# Side-chain replacements in a minibinder against a *Pelagicoccus* PIN domain nuclease

## The starting design

The starting design is a 78-residue, three-helix minibinder directed at a PIN domain nuclease from *Pelagicoccus*.

Target: MKVIVDTDVWSEALRRKKGKKSAYVDELIDLIQEGRIEMIGPIRMEVLSGIRESHIFDSFSERLAAFPDRSIPSEVYVLAARFFNLCRSKGIQGSNTDFIISACSVHWSTPILSKDKDYLLYQKHIPIEIIQPRMKKG

Starting binder: MLTREELIAELLRIVDETKEEFRRRDGDDEIDDLDDVLAFQYAANRLRERHGDDGRRALEEVVERFRRMLRRRRRRRR

This is the structural model for those sequences.
Amino acid sequence: MKVIVDTDVWSEALRRKKGKKSAYVDELIDLIQEGRIEMIGPIRMEVLSGIRESHIFDSFSERLAAFPDRSIPSEVYVLAARFFNLCRSKGIQGSNTDFIISACSVHWSTPILSKDKDYLLYQKHIPIEIIQPRMKKG
Amino acid sequence: MLTREELIAELLRIVDETKEEFRRRDGDDEIDDLDDVLAFQYAANRLRERHGDDGRRALEEVVERFRRMLRRRRRRRR
Repeated sequence: MKVIVDTDVWSEALRRKKGKKSAYVDELIDLIQEGRIEMIGPIRMEVLSGIRESHIFDSFSERLAAFPDRSIPSEVYVLAARFFNLCRSKGIQGSNTDFIISACSVHWSTPILSKDKDYLLYQKHIPIEIIQPRMKKG
Repeated sequence: MLTREELIAELLRIVDETKEEFRRRDGDDEIDDLDDVLAFQYAANRLRERHGDDGRRALEEVVERFRRMLRRRRRRRR
């Protein structure tokens, strides 16, 4: 029902050139309209920390204020560390943020929308659900 | 307790204020489909917080009506 939208999708959407088509931006718009966004602090921080210009930072921060962060309990961070270690033992490197997102996804039974193909590698070893943008009708 | 008409007026006021803030911060007068849904989501959340459980059914009916309007506007632009 809810969907965790990864940093790369948010960044594409917020930095968009208006009028340019993107399946991921279209999916994000549909999810917002459906009330299905699950926002977490690590994603908010990752989106905003990439922005050096203060007026752009403020603009994106204001837009993300439409979505309050869901609190992440300590047990989810422990699960994220377990996923990190498991994937590393299989030769798969990922960021702390990737595994926090993955642990939230598992803990809340919430799929991930991401452009990052590394999630397909993680999915071989941890029980995350990765979704794609829905097909457009002709 | 607010009426449906009062909830609609309040929602539209917050949506318009949010869109104006987007224009001001961007220095650009364009509001696209993404900005429409973001402003609406912010306004709906503000309305829910302000009114709590009082009139929840009427509030959620107003919110759903505007979601349908935004979907129709988006389809016409495609």

Binder helix 2 lies across target Ile29, Ile32, Ala66 and Phe67. Helix 1 meets target Ser59, Glu62 and Arg63, the loop between these helices faces target Arg16 and Lys18, and helix 3 runs past target Asp30 and Gln33.

Every structure and binding outcome here is a prediction from modelling, not a measurement. Each variant is made from, and compared with, the best design so far; replacements are in the binder and are retained only where stated.

## Contacts across the three helices

The p.Arg67Phe/p.Leu70Gln variant is predicted to bind more avidly than the starting design. In helix 3, binder Phe67 rests against target Gln33 as arginine did, but without the backbone hydrogen bond, while position 70 only grazes Gln33 before and after. These contacts do not explain the gain. Both replacements are carried forward.

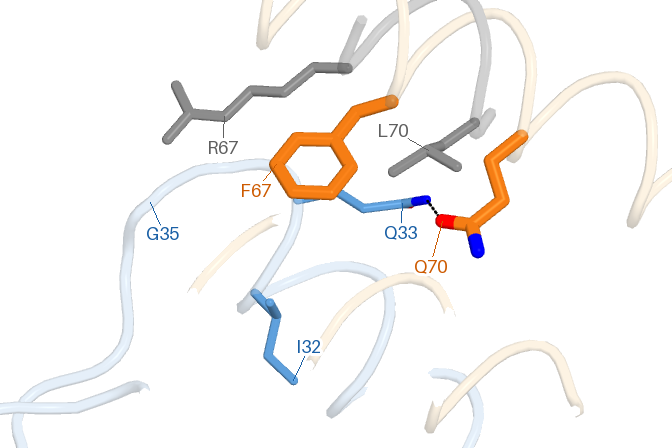
Replacements p.Arg67Phe/p.Leu70Gln near target Ile32, Gln33 and Gly35, with old side chains gray, new ones orange and target residues blue. Each close-up shows one of several predicted models, with close polar atoms joined by dashes; only those that persist from model to model count as bonds in the text.

For p.Asp26Pro/p.Arg78Glu, the predicted outcome is a large loss of affinity. Binder Asp26 hydrogen-bonds to target Ser59 and forms a salt bridge with Arg63; proline does neither and may distort helix 1. Terminal position 78 has no steady contact either way, making proline the likelier cause.

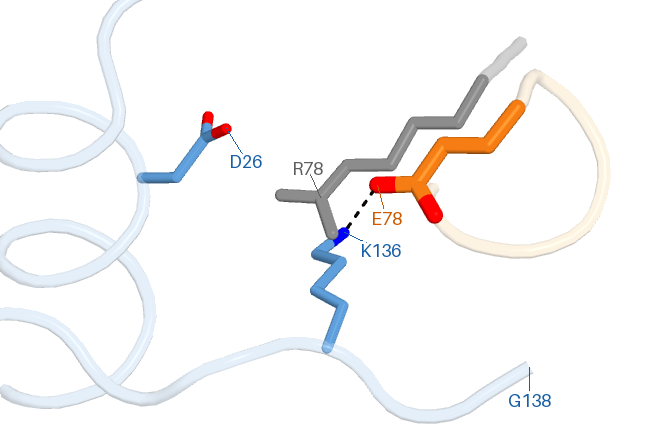
Replacement p.Arg78Glu with target Asp26, Lys136 and Gly138.

The binder bearing p.Val37Lys/p.Arg77His is predicted to fall far behind the best design so far. In helix 2, binder Val37 touches target Ile29, Ile32 and Gln33, whereas lysine keeps only Gln33. A long, charged side chain probably suits these isoleucines poorly. Position 77, in helix 3, makes no lasting contact in either form.

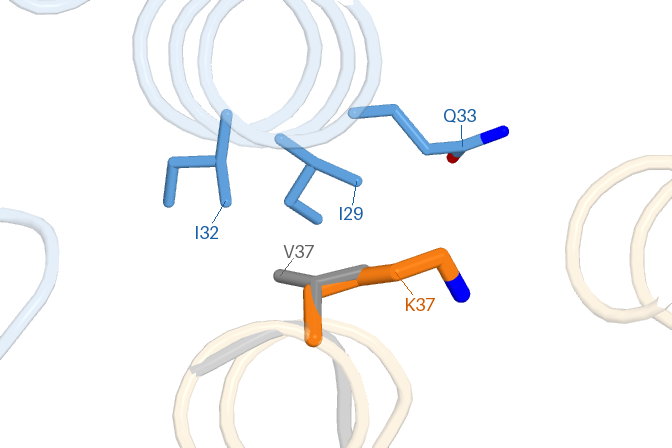
Replacement p.Val37Lys with target Ile29, Ile32 and Gln33.

The p.Phe22Lys/p.Asp35Ala variant is expected to bind much less avidly, and modelling cannot place it reliably on the target. It removes both the binder's helix 1 ring lying against target Glu62 and Arg63 and its helix 2 carboxylate bridging target Arg16, Lys18 and Arg63. Either loss could be responsible.

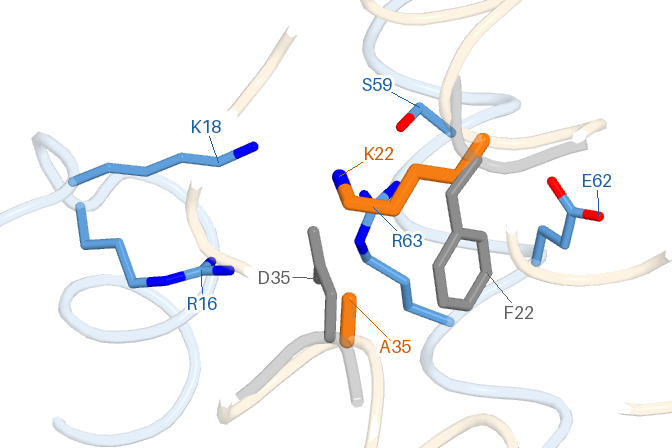
Variant p.Phe22Lys/p.Asp35Ala laid onto the earlier pose, with target Arg16, Lys18, Ser59, Glu62 and Arg63.

## Helix 2 and its charged flanks

For p.Val37Ala/p.Tyr42Leu, the prediction is a gain of affinity. Binder Ala37 gives up target Ile29 but keeps Ile32 and Gln33, and Leu42 covers target Ala65 and Ala66 as tyrosine did. Binder Leu38 now reaches target Ile32, and binder Arg78 pairs with target Asp30. Smaller side chains may let helix 2 settle more snugly, although neither replacement can be credited alone. Both are carried forward.

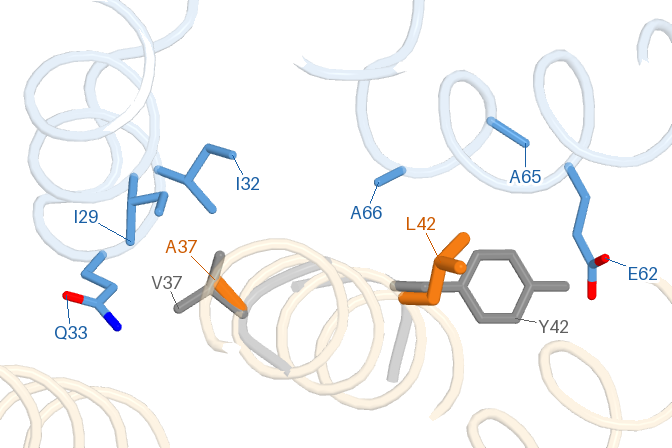
Replacements p.Val37Ala/p.Tyr42Leu with target Ile29, Ile32, Gln33, Glu62, Ala65 and Ala66.

The binder bearing p.Arg25Leu/p.Arg71Lys is predicted to perform like the best design so far. In helix 1, Leu25 forfeits arginine's salt bridge to target Glu62 but lies against Asp58, Ser59 and Glu62. In helix 3, Lys71 trades a hydrogen bond to the target Gln33 backbone for a salt bridge with Glu34. These exchanges may balance.

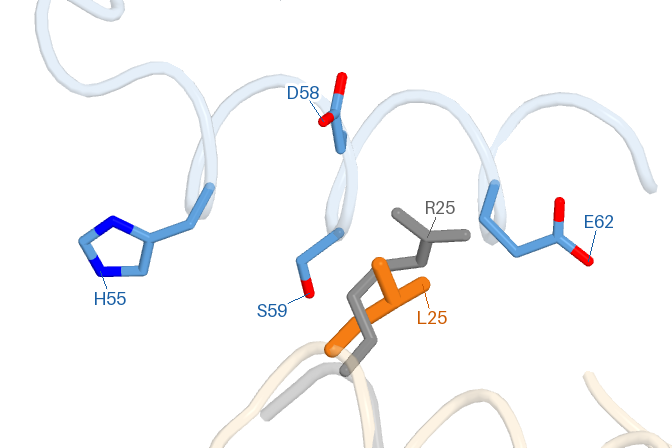
Replacement p.Arg25Leu with target His55, Asp58, Ser59 and Glu62.

The p.Ala37Phe/p.Leu42Met variant is expected to bind far less avidly. Binder Phe37 touches target Ile29 instead of Ile32, and Met42 shifts from target Ala65 toward Glu62. Binder Leu38 also loses target Ile32, while binder Leu34 and Asp35 lose target Arg16, suggesting that added bulk displaces helix 2.

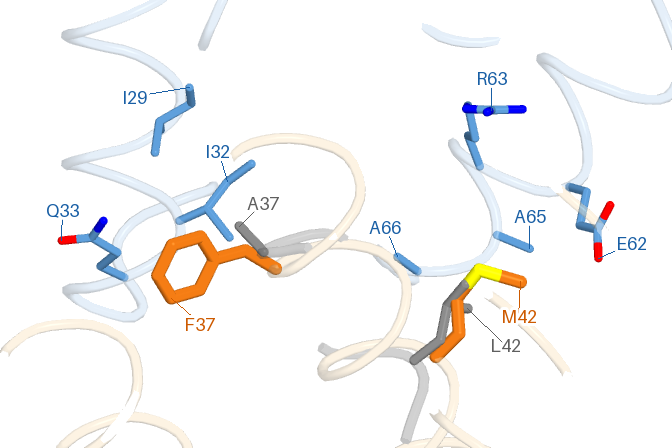
Replacements p.Ala37Phe/p.Leu42Met with target Ile29, Ile32, Gln33, Glu62, Arg63, Ala65 and Ala66.

For p.Glu21Arg/p.Arg78Gln, affinity is predicted to stay about the same. Binder Arg21, in helix 1, turns a like-charge approach to target Glu62 into a salt bridge. Binder Gln78 loses the bridges to target Asp26 and Asp30, but also the repulsion from Lys136. The effects may cancel, or each may be small.

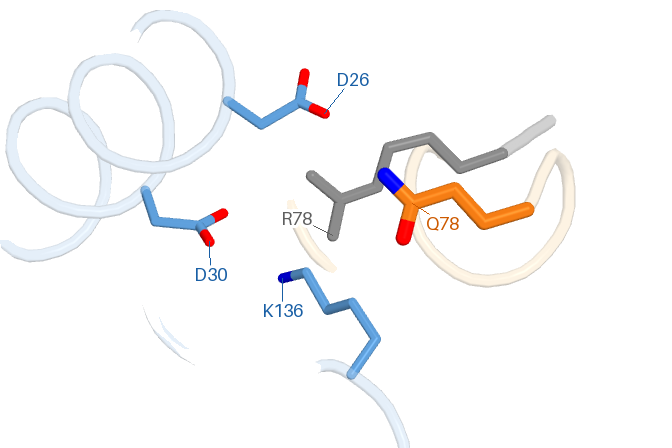
Replacement p.Arg78Gln with target Asp26, Asp30 and Lys136.

The binder bearing p.Glu30Val/p.Leu42Phe is predicted to underperform the best design so far. In the binder's loop, Val30 preserves the backbone hydrogen bond to target Lys18. Binder Phe42 still covers target Ala65 and Ala66, but binder Leu38 loses target Ile32, perhaps because the ring props helix 2 away.

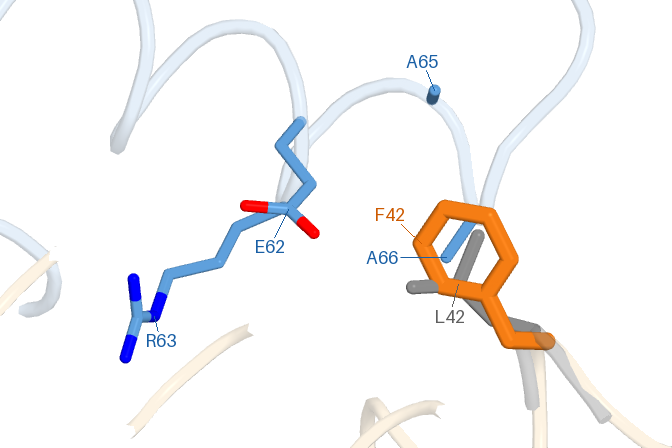
Replacement p.Leu42Phe with target Glu62, Arg63, Ala65 and Ala66.

## Around target Ile29, Gln33 and Arg63

The p.Leu34Ala/p.Arg71Tyr variant is expected to bind much less avidly. Binder Leu34, early in helix 2, spans target Ala13, Arg16 and Ile29; alanine reaches only Ile29, and neighboring salt bridges to Arg16 disappear. Binder Tyr71 leaves target Gln33 and Glu34 for Asp30. Leucine plausibly steadies the region around it, though tyrosine may share the blame.

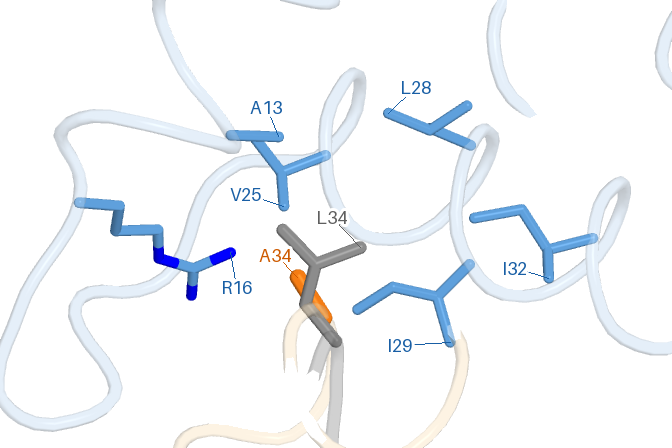
Replacement p.Leu34Ala with target Ala13, Arg16, Val25, Leu28, Ile29 and Ile32.

For p.Arg71Gln/p.Arg78Tyr, the predicted outcome is essentially unchanged affinity. Binder Gln71 stays against target Gln33 and Glu34, moving its hydrogen bond to Glu34. Tyr78 loses the terminal salt bridges, but binder Arg75 takes up target Asp30, which may compensate.

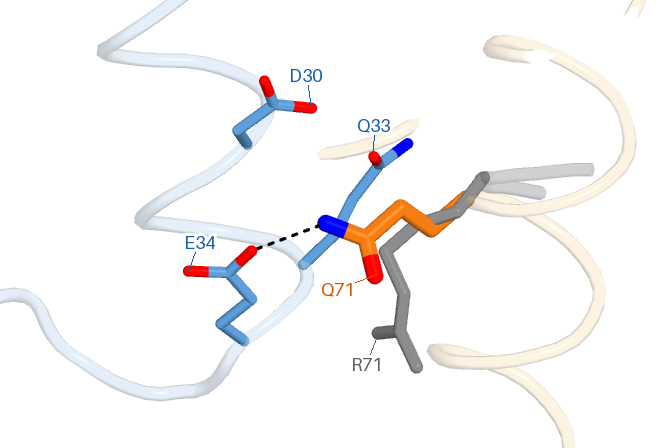
Replacement p.Arg71Gln with target Asp30, Gln33 and Glu34.

The binder bearing p.Phe22Glu/p.Phe67Gln is predicted to fare far worse. Binder Glu22 holds neither of the ring's contacts with target Glu62 and Arg63, possibly because Glu62 repels it. Binder Gln67 only skims target Gln33, where phenylalanine rested. Both replacements shed nonpolar surface, and their costs cannot be separated.

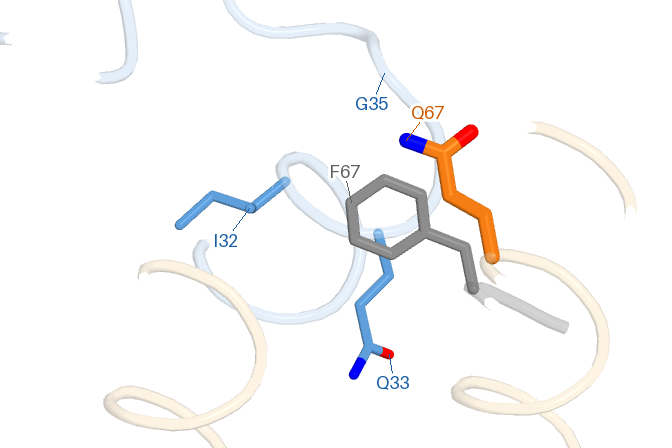
Replacement p.Phe67Gln with target Ile32, Gln33 and Gly35.

The p.Phe22Leu/p.Gln41Asn variant is predicted to bind far less avidly. Binder Leu22 keeps target Arg63 but loses Glu62; in helix 2, Asn41 keeps target Phe67 but loses Ala66. Binder Asp26 also loses its hydrogen bond to target Ser59. Similar chemistry appears insufficient when reach is shortened.

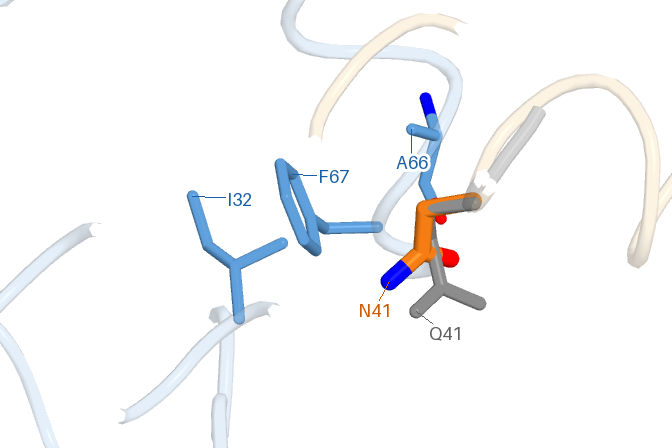
Replacement p.Gln41Asn with target Ile32, Ala66 and Phe67.

## The connecting loop and adjoining helices

For p.Asp33Pro/p.Asp35Tyr, a large loss of affinity is predicted. Position 33, at the start of helix 2, has only glancing contact either way. Binder Tyr35 lies against target Phe60 and Arg63 but abandons the salt bridges to Arg16, Lys18 and Arg63. This basic cluster probably needs a counter-charge, although proline may also disturb the backbone.

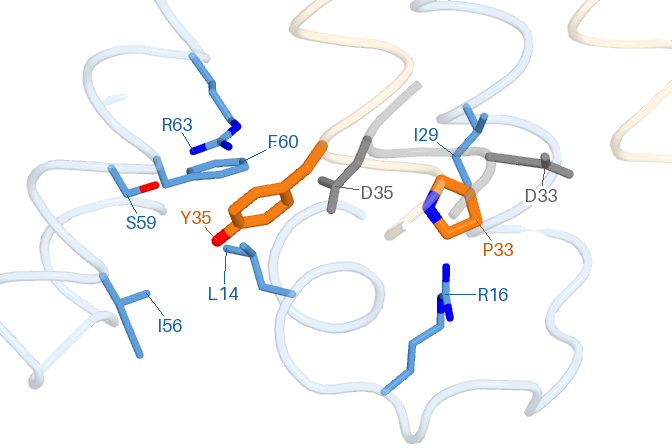
Replacements p.Asp33Pro/p.Asp35Tyr with target Leu14, Arg16, Ile29, Ile56, Ser59, Phe60 and Arg63.

The binder bearing p.Asp26Gln/p.Phe67Lys is predicted to underperform the best design so far. Binder Gln26 touches target Arg63 without aspartate's salt bridge or its hydrogen bond to Ser59, and binder Lys67 merely brushes target Gln33. Either weakened contact could account for the decline.

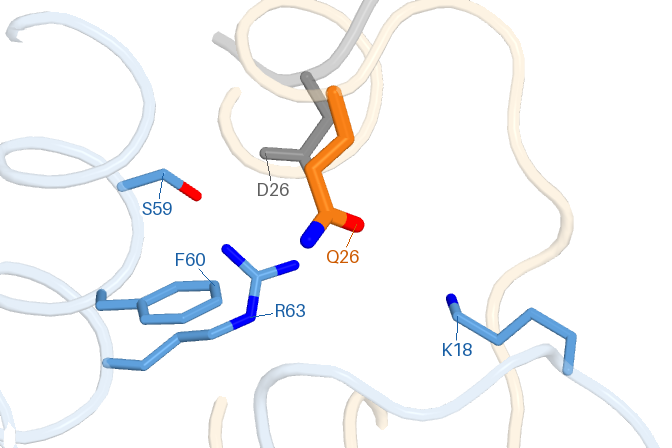
Replacement p.Asp26Gln with target Lys18, Ser59, Phe60 and Arg63.

The p.Phe22His/p.Gln41Phe variant is expected to bind much less avidly. Binder His22 hydrogen-bonds to target Arg63 but loses Glu62. Binder Phe41 retains target Ala66 and Phe67, while its neighbor Leu42 loses target Ala65. The new bond apparently cannot offset a smaller ring at 22, added bulk at 41, or both.

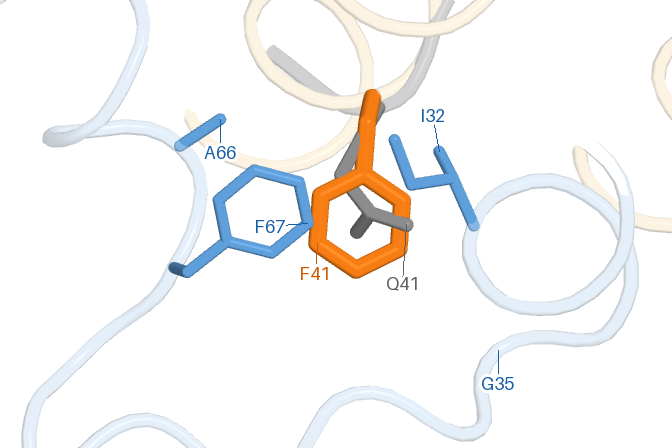
Replacement p.Gln41Phe with target Ile32, Gly35, Ala66 and Phe67.

For p.Glu30Trp/p.Asp33Ile, the prediction is a large drop in affinity. Binder Trp30 leaves target Lys18, and its backbone hydrogen bond, for Phe60 and Arg63, while binder Ile33 settles against target Ile29. Binder Asp32 switches from target Arg16 to Lys18, and binder Asp28 loses its bridge to Lys18. The loop's rearrangement seems to outweigh the new nonpolar contacts.

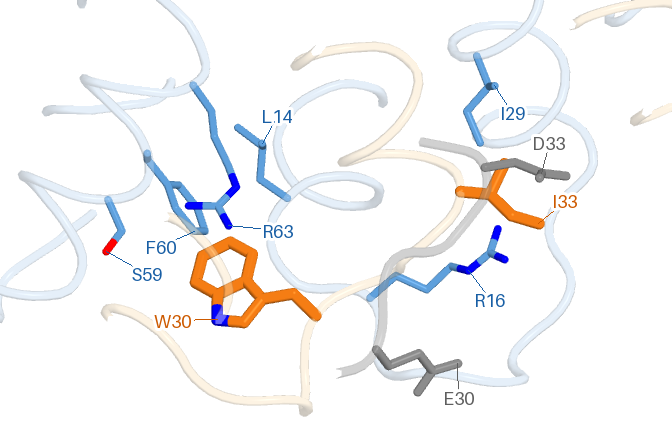
Replacements p.Glu30Trp/p.Asp33Ile, with the old binder laid onto the new pose, near target Leu14, Arg16, Ile29, Ser59, Phe60 and Arg63.

The binder bearing p.Glu21Asp/p.Leu42Phe is predicted to do worse than the best design so far. Binder Asp21 remains near the like charge of target Glu62, and Phe42 retains target Ala65 and Ala66. The contacts offer no explanation, but a second decline with Phe42 casts suspicion on that ring.

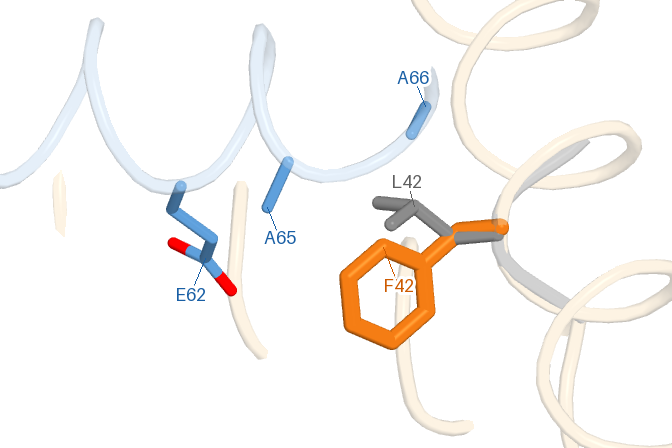
Replacement p.Leu42Phe with target Glu62, Ala65 and Ala66.

## What the target asks of a binder

The best design overall carries p.Val37Ala/p.Tyr42Leu/p.Arg67Phe/p.Leu70Gln. Its modelled interface is confident, and it is predicted to bind far better than the starting design.

Final binder: MLTREELIAELLRIVDETKEEFRRRDGDDEIDDLDDALAFQLAANRLRERHGDDGRRALEEVVERFFRMQRRRRRRRR

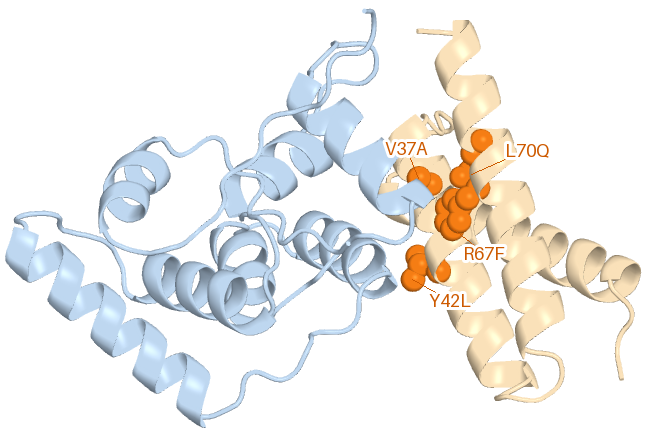
The final complex, with the target pale blue, the binder pale orange and side chains differing from the start as orange spheres.

Because replacements came in pairs, preferences at single positions remain inferences. The predictions favor a close-fitting helix 2: binder Leu34 against target Ala13, Arg16 and Ile29, a small residue at 37 beside target Ile32, and binder Leu38, Gln41 and Leu42 over the surface from target Arg63 to Phe67. They favor phenylalanine at binder 22, across target Glu62 and Arg63, and at binder 67, against target Gln33. The target's Arg16, Lys18 and Arg63 appear best met by aspartates at binder 26 and 35 and an acidic loop between them.

Binder positions 21, 25, 71 and 78 seem more tolerant. The modelling argues against bulk or charge at 37, aromatic rings at 42, shortening 34 or 41, replacing Phe22, and trading the salt bridges around the loop for hydrophobic contact.